# Editing a minibinder against 6-carboxy-5,6,7,8-tetrahydropterin synthase

The starting design was a 63-residue minibinder that laid two helices and a tail against 6-carboxy-5,6,7,8-tetrahydropterin synthase. All structures and binding outcomes here were computed, not measured.

Target: MYNKLIDVTKTFTFDSAHHLENYDGDCKYLHGHTYKLEITVRGKTDDCGMVIDFSELKAIVKKEVIKPLDHRYLNEVLDFNPTCENMIVWIFNKLEGLLKKERYWLQKIVLWETPTSFATLEKEQYDVES

Starting binder: NEPPSEEELERRRERFEFHLGILLELAEKRKGRPDFEEWLERNLENAISFALYGQSADDDDAR

Structure prediction before any mutation:
């Protein structure tokens, strides 16, 4: 089989409410978002031709990210100001070790806060801080 | 122009009930403050917008 690095992506949605602290706009009031989350794993294919089983990826992300955040008041369940920038780092922290193998790794997360506004965090960017 | 499906109506109701539940808890903590009525009006508007659209209705830039 081919010996190439392939990116595979699965998307998720969740509904949460928050307010933003230290901000002088309408965001200081409680409001909700339907977030769209894209998780990209990069790696080489296995003997079955897969980088990662999408069912396995789904189970991990639903347990570690969707279940804790979906239908929740983010300020109550997260111990930081829940901007999408802070949230995407938290998500990468939760998933990075669980999606790291010899053959593949967590490469990129995209978190859409609205249908037109999103944050992106790639593995290279994530590693710079540590 | 197309009327919402039963599934969409249920999703709107679920989002509204979710947001309203949190709002009521926060409102209990804020009652008696001078800005309470304005605060409540803004939060009710936000609850309606989230129920209908999954975000503030006219603010694709909302944080």
């Amino acid at each position: 089989m081919y010996n190439k690095l392939i990116d595979v992506t699965k998307t998720f949605t969740f509904d949460s409410a928050h307010h933003l602290e230290n901000y002088d706009g309408d965001c200081k009031y409680l409001h909700g978002h339907t977030y769209k989350l894209e998780i990209t794993v990069r790696g080489k294919t296995d003997d079955c031709g897969m980088v990662i089983d999408f069912s396995e990826l789904k189970a991990i992300v639903k347990k570690e990210v969707i279940k804790p955040l979906d239908h929740r008041y983010l300020n109550e369940v997260l111990d930081f100001n829940p901007t999408c920038e802070n949230m995407i780092v938290w998500i990468f922290n939760k998933l990075e070790g669980l999606l790291k193998k010899e053959r593949y790794w967590l490469q990129k997360i995209v978190l859409w806060e609205t249908p037109t506004s999103f944050a992106t965090l790639e593995k290279e960017q994530y590693d710079v801080e540590s | 122009n197309e009327p919402p499906s039963e599934e969409e109506l249920e999703r709107r109701r679920e989002r509204f009930e979710f947001h309203l539940g949190i709002l009521l808890e926060l409102a209990e903590k804020r009652k008696g403050r001078p800005d309470f009525e304005e605060w409540l009006e803004r939060n009710l508007e936000n609850a309606i917008s989230f129920a209908l659209y999954g975000q503030s209705a006219d603010d694709d830039d909302a944080r």

On the binder's first helix, Phe18, Ile22 and Leu26 covered a target patch including Ala17, Leu30, His71 and Tyr73. The second helix followed target Tyr29 to His33, and the tail reached target Glu85 and Glu113. This binder served as the first working design.

## R11L+F18I

Binder Arg11 formed a salt bridge with target Asp15, while Phe18 rested on target Ser16, Ala17, His71 and Arg72. The mutant ranked worse. It could not be placed reliably, perhaps because it lost both a charge pair and a broad ring.

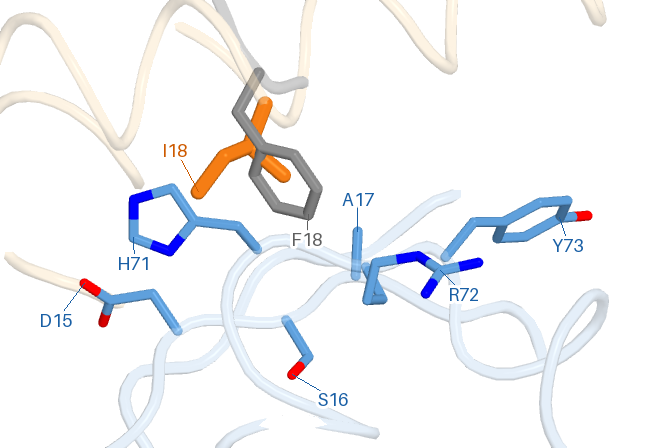
F18I near target Ala17, His71 and Arg72, with the old side chain gray, the new one orange and target residues blue. Throughout, dashed lines are the polar contacts of just the one model drawn; the text counts only contacts that most of the models share.

## A62S

Ala62, in the binder's tail, grazed target Cys27, His33, Glu113 and Thr114. Serine was predicted to be harmless, but no better, and was not kept. It hydrogen-bonded to target His31 while binder Asn46 lost its packing there, possibly an even trade.

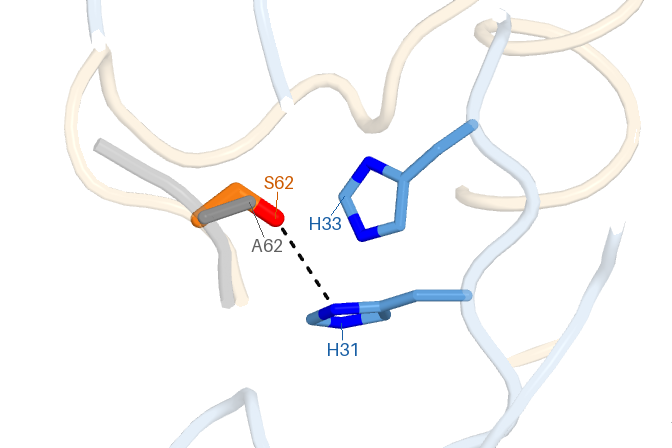
A62S beside target His31 and His33.

## E14D

Binder Glu14 leaned on target His71 and hydrogen-bonded to it. With aspartate, the modelled interface improved, and E14D entered the working design. Both contacts persisted, although the like charge of target Asp15 was now close. A shorter side chain may cost less to hold still, but the contacts alone did not explain the gain.

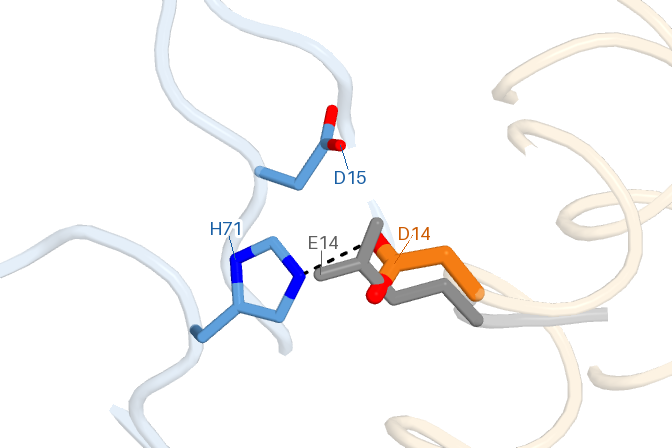
E14D with target Asp15 and His71.

## H19V+I22N

On the first helix, His19 touched target Leu30 and His31, and Ile22 touched target Leu30 and Tyr73. By the model, this mutant was less likely to bind. Val19 only brushed target Leu30, Asn22 kept just target Tyr73, and binder Asp14 lost its hydrogen bond. Uncovering the hydrophobic leucine probably contributed.

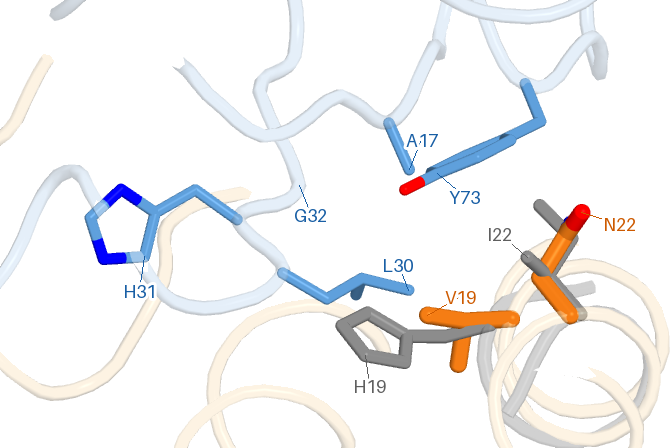
H19V+I22N near target Leu30, His31 and Tyr73.

## R11V+R63S

Binder Arg11 paired with target Asp15, and Arg63 with target Glu85 and Glu113, among other contacts. The ranking hardly moved, and the working design stayed. Neither replacement held a contact, but binder Arg15, Ser56 and Asp58 gained hydrogen bonds to target Thr34, Gly32 and His31, respectively, which may have compensated.

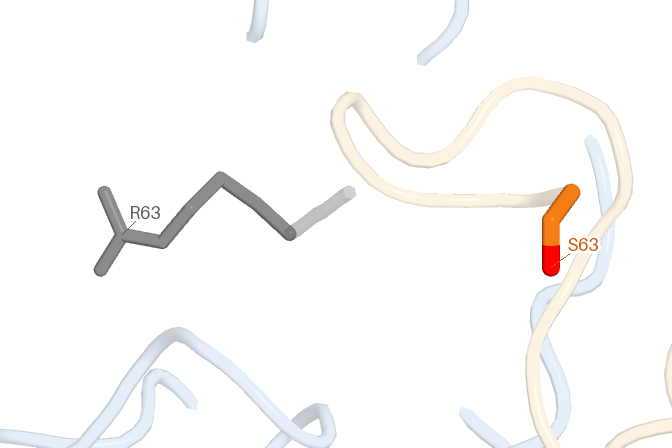
R63S, with the old binder laid onto the new pose and no target residue near enough to draw.

## F50L+D60L

Phe50 on the second helix covered target Asp15, Gly32 and His33, while the tail's Asp60 hydrogen-bonded to target Thr116 and Ser117. The pair was predicted to be very harmful. No dependable pose emerged. Leucine may cover a strand less well than a flat ring, though losing the tail's polar side chain could also have mattered.

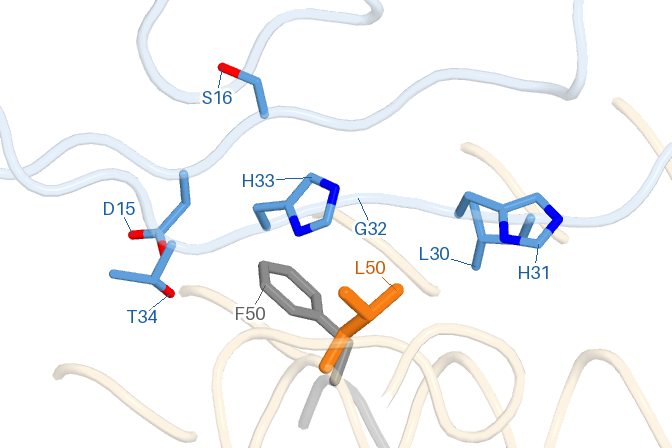
F50L near target Asp15, Gly32 and His33.

## F18H+F50I

Binder Phe18 lay against target Ala17 and His71, and Phe50 against target Gly32 and His33. This mutant ranked far worse. The model could not settle on a placement, plausibly because both helices gave up a large hydrophobic surface at once.

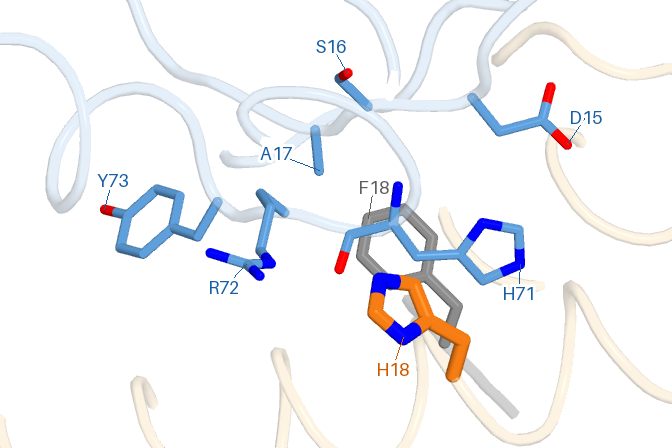
F18H, laid onto the earlier design's pose, near target Ala17, His71 and Arg72.

## R15G+I22V

Binder Arg15 rested against target Asp15, and Ile22 against target Leu30 and Tyr73. The modelled interface deteriorated sharply, leaving no trustworthy pose. Glycine may have loosened the first helix, while valine offered less hydrophobic reach.

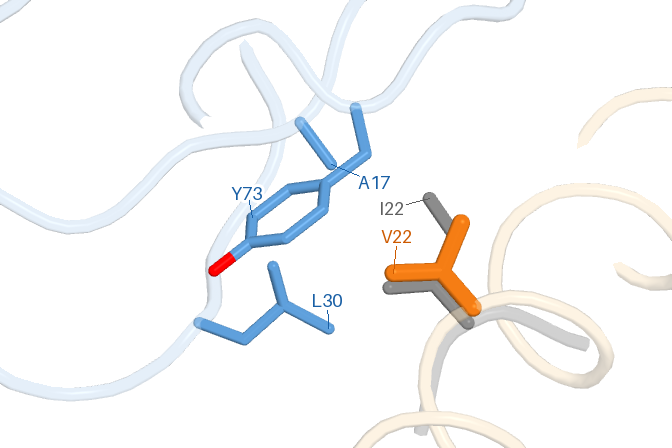
I22V with target Ala17, Leu30 and Tyr73.

## H19M+L26Q

Binder His19 contacted target Leu30 and His31, while Leu26 contacted target Leu30 and Tyr73. Together the edits were predicted to be helpful, and both were carried forward.

Met19 fitted against target Ala17, His31 and Gly32. Gln26 stayed on target Tyr73 and hydrogen-bonded to target Glu76, which also gained a salt bridge from binder Lys29. Binder Glu38 added a hydrogen bond to target Tyr29. Flexible packing within the patch and a polar group at its acidic edge may both have helped.

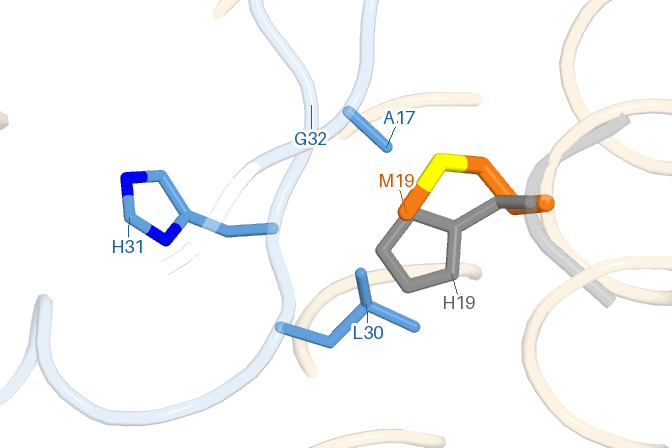
H19M among target Ala17, Leu30, His31 and Gly32.

## D14T+A62H

Binder Asp14 hydrogen-bonded to target His71, while Ala62 skimmed target His33, Glu113 and Thr114. The mutant ranked worse than the working design. His62 reached target Asp26, Cys27 and His31, but Thr14 lost the hydrogen bond, and binder Gln26 and Lys29 let go of target Glu76. Those losses apparently outweighed the added tail contacts.

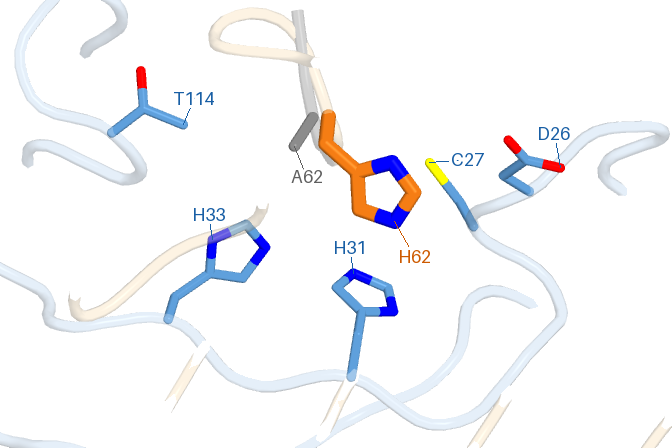
A62H near target Asp26, Cys27 and His31.

## F18K

Binder Phe18 now spanned target Asp15, Ser16, Ala17, His71 and Arg72. Lysine made binding far less likely, by the model. No reliable pose remained. This lone edit suggested that the site needed hydrophobic cover and tolerated a positive charge beside target Arg72 poorly.

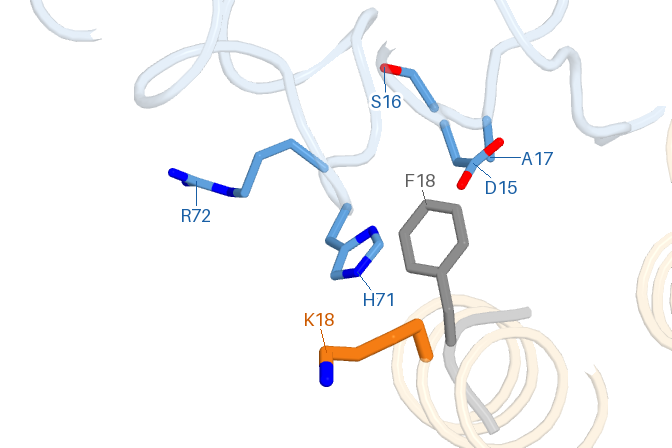
F18K with target Asp15, Ser16, Ala17, His71 and Arg72.

## N43G+Q55D

Asn43 on the second helix touched target Leu30 and hydrogen-bonded to its backbone; the tail's Gln55 lay on target Pro115. The modelled interface improved greatly, and both edits joined the working design.

Asp55 hydrogen-bonded to the target's His33 and Thr34 backbone, nestling against target His33, Thr114 and Pro115. Gly43 scarcely reached target Leu30, but binder Leu23 now met it. Aspartate may have anchored the tail and glycine made room for closer packing, but their shares were not separated.

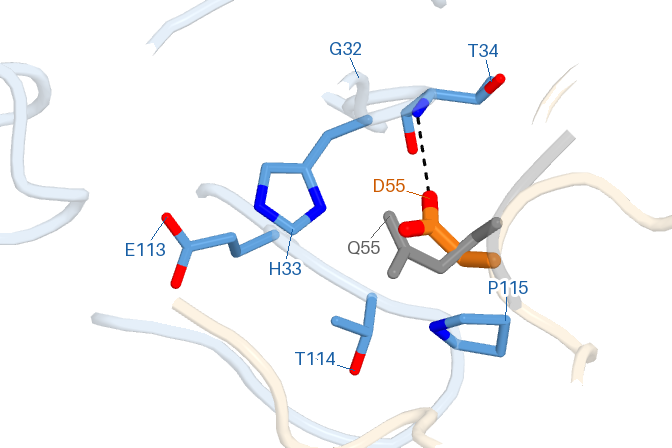
Q55D near target His33, Thr34, Thr114 and Pro115.

## R42M+D60T

Binder Arg42 paired with target Asp26 and lay along target Tyr29, while Asp60 touched target Thr116. The edits were predicted to be harmless, without a gain, and were left out. Met42 retained the tyrosine contact and Thr60 had no lasting partner, so the salt bridge and this tail contact looked dispensable.

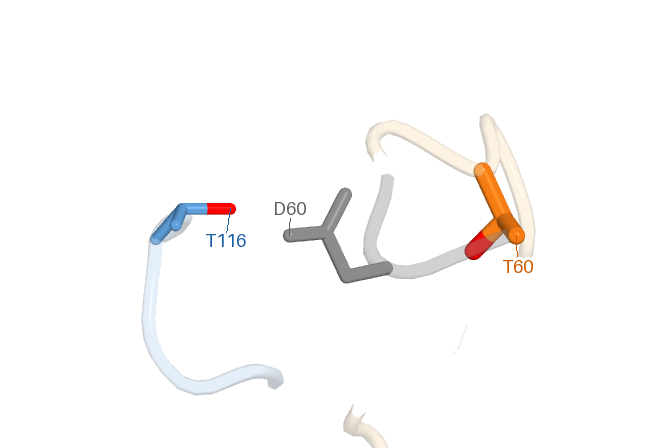
D60T beside target Thr116.

## R15N+R42V

Binder Arg15 only grazed target Asp15 and Thr34, whereas Arg42 engaged target Asp26 and Tyr29. This combination ranked worse. Val42 still touched the tyrosine, and Asn15 hydrogen-bonded to target Asp15 and His71, but binder Asp14 lost its hold on that histidine. The new bonds may have displaced a more useful one.

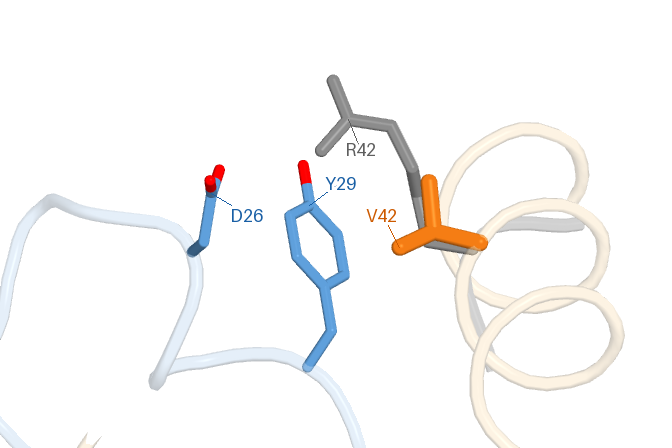
R42V with target Asp26 and Tyr29.

## F18M+G21A

Binder Phe18 covered the patch around target Ser16 and His71, while Gly21 had no regular partner. The mutant was about as likely to bind, by the model, and was not adopted. Met18 kept target Asp15, Ser16 and His71, and Ala21 stayed off the interface. A flexible hydrophobic chain apparently could stand in for the ring.

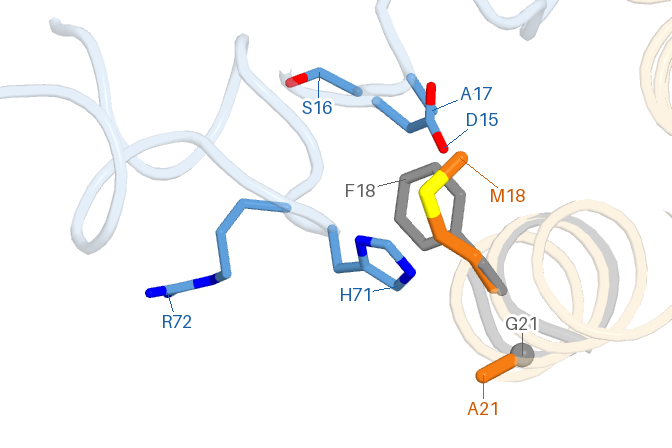
F18M+G21A with target Asp15, Ser16 and His71.

## M19F+D55Q

Binder Met19 sat on target Ala17, His31 and Gly32, and Asp55 hydrogen-bonded to target His33 and Thr34. The ranking was about level, leaving the working design unchanged. Gln55 lost those bonds, but Phe19 added target Leu30, and binder Gly54 regained a backbone bond to target Thr34. Either such gains compensated, or Asp55 mattered less than its contacts implied.

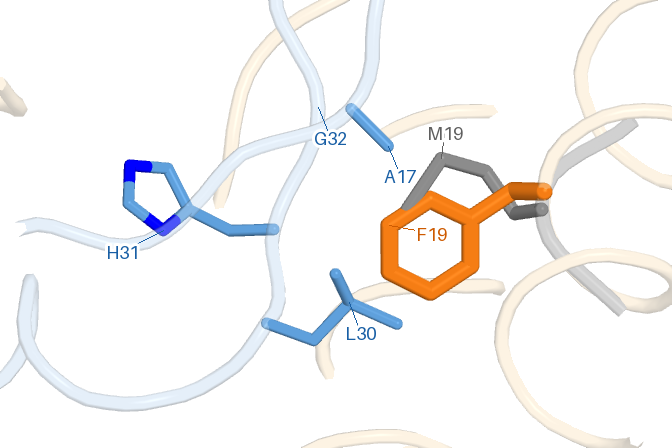
M19F among target Ala17, Leu30, His31 and Gly32.

## D14L+K29T

Binder Asp14 held target His71, and Lys29 formed a salt bridge with target Glu76. Replacing them was predicted to be harmful. Neither new residue kept a stable contact, suggesting that at least one of these polar links helped secure the first helix.

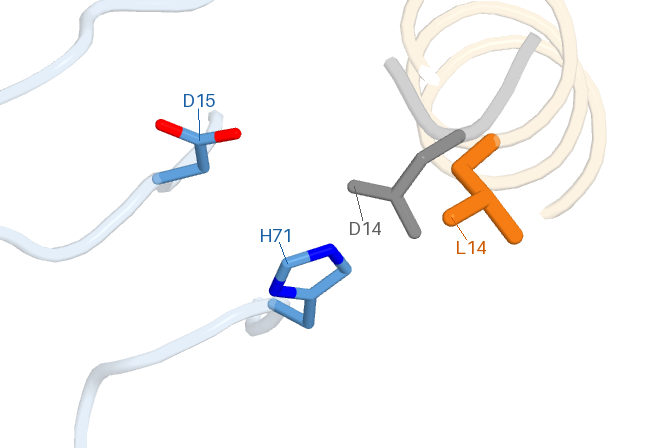
D14L near target Asp15 and His71.

## F50Q+A62K

Binder Phe50 lay over target Gly32 and His33, while Ala62 lightly brushed target His33, Glu113 and Thr114. The modelled interface deteriorated. Gln50 hydrogen-bonded to the backbone of target Gly32 and Lys62 met target His31, but binder Asp55 lost its hydrogen bonds. The ring may have helped position the neighbouring tail.

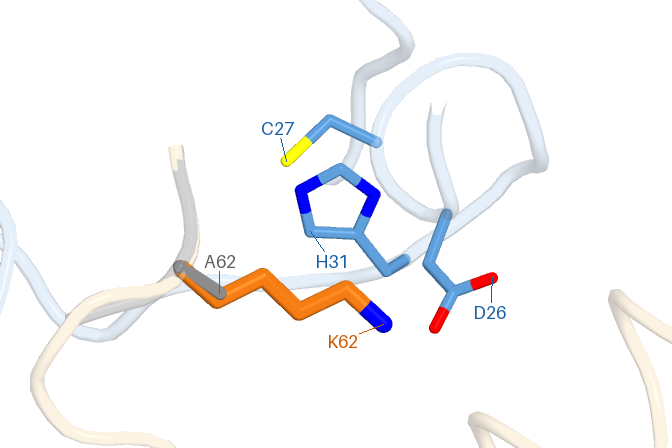
A62K near target Asp26, Cys27 and His31.

## The resulting design and the target's preferences

The best design carried E14D+H19M+L26Q+N43G+Q55D. It ranked far better than the start, and its interface was predicted with confidence.

Final binder: NEPPSEEELERRRDRFEFMLGILLEQAEKRKGRPDFEEWLERGLENAISFALYGDSADDDDAR

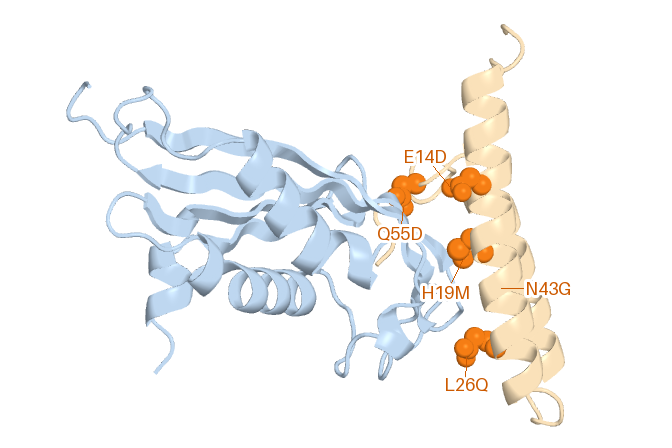
The final complex, with the target pale blue, the binder pale orange and side chains that differ from the start as orange spheres.

The predictions favored a hydrophobic center on the binder: phenylalanine or methionine at 18 and 19, isoleucine at 22 against target Leu30 and Tyr73, and phenylalanine at 50 over target Gly32 and His33. Around it they favored polar partners, with binder Asp14 at target His71 and binder Gln26 and Lys29 at target Glu76. Binder Gly43 and Asp55 were favored as a pair. Most of these preferences came from combined edits, so individual contributions remained uncertain.

The salt bridges from binder Arg11, Arg42 and Arg63 appeared replaceable, and extra contacts from position 62 never accompanied a better ranking. The predictions argued most directly against lysine at binder position 18. More tentatively, they disfavored isoleucine or histidine there, smaller or polar residues at 22 and 50, glycine at 15, and edits that broke the link to target His71.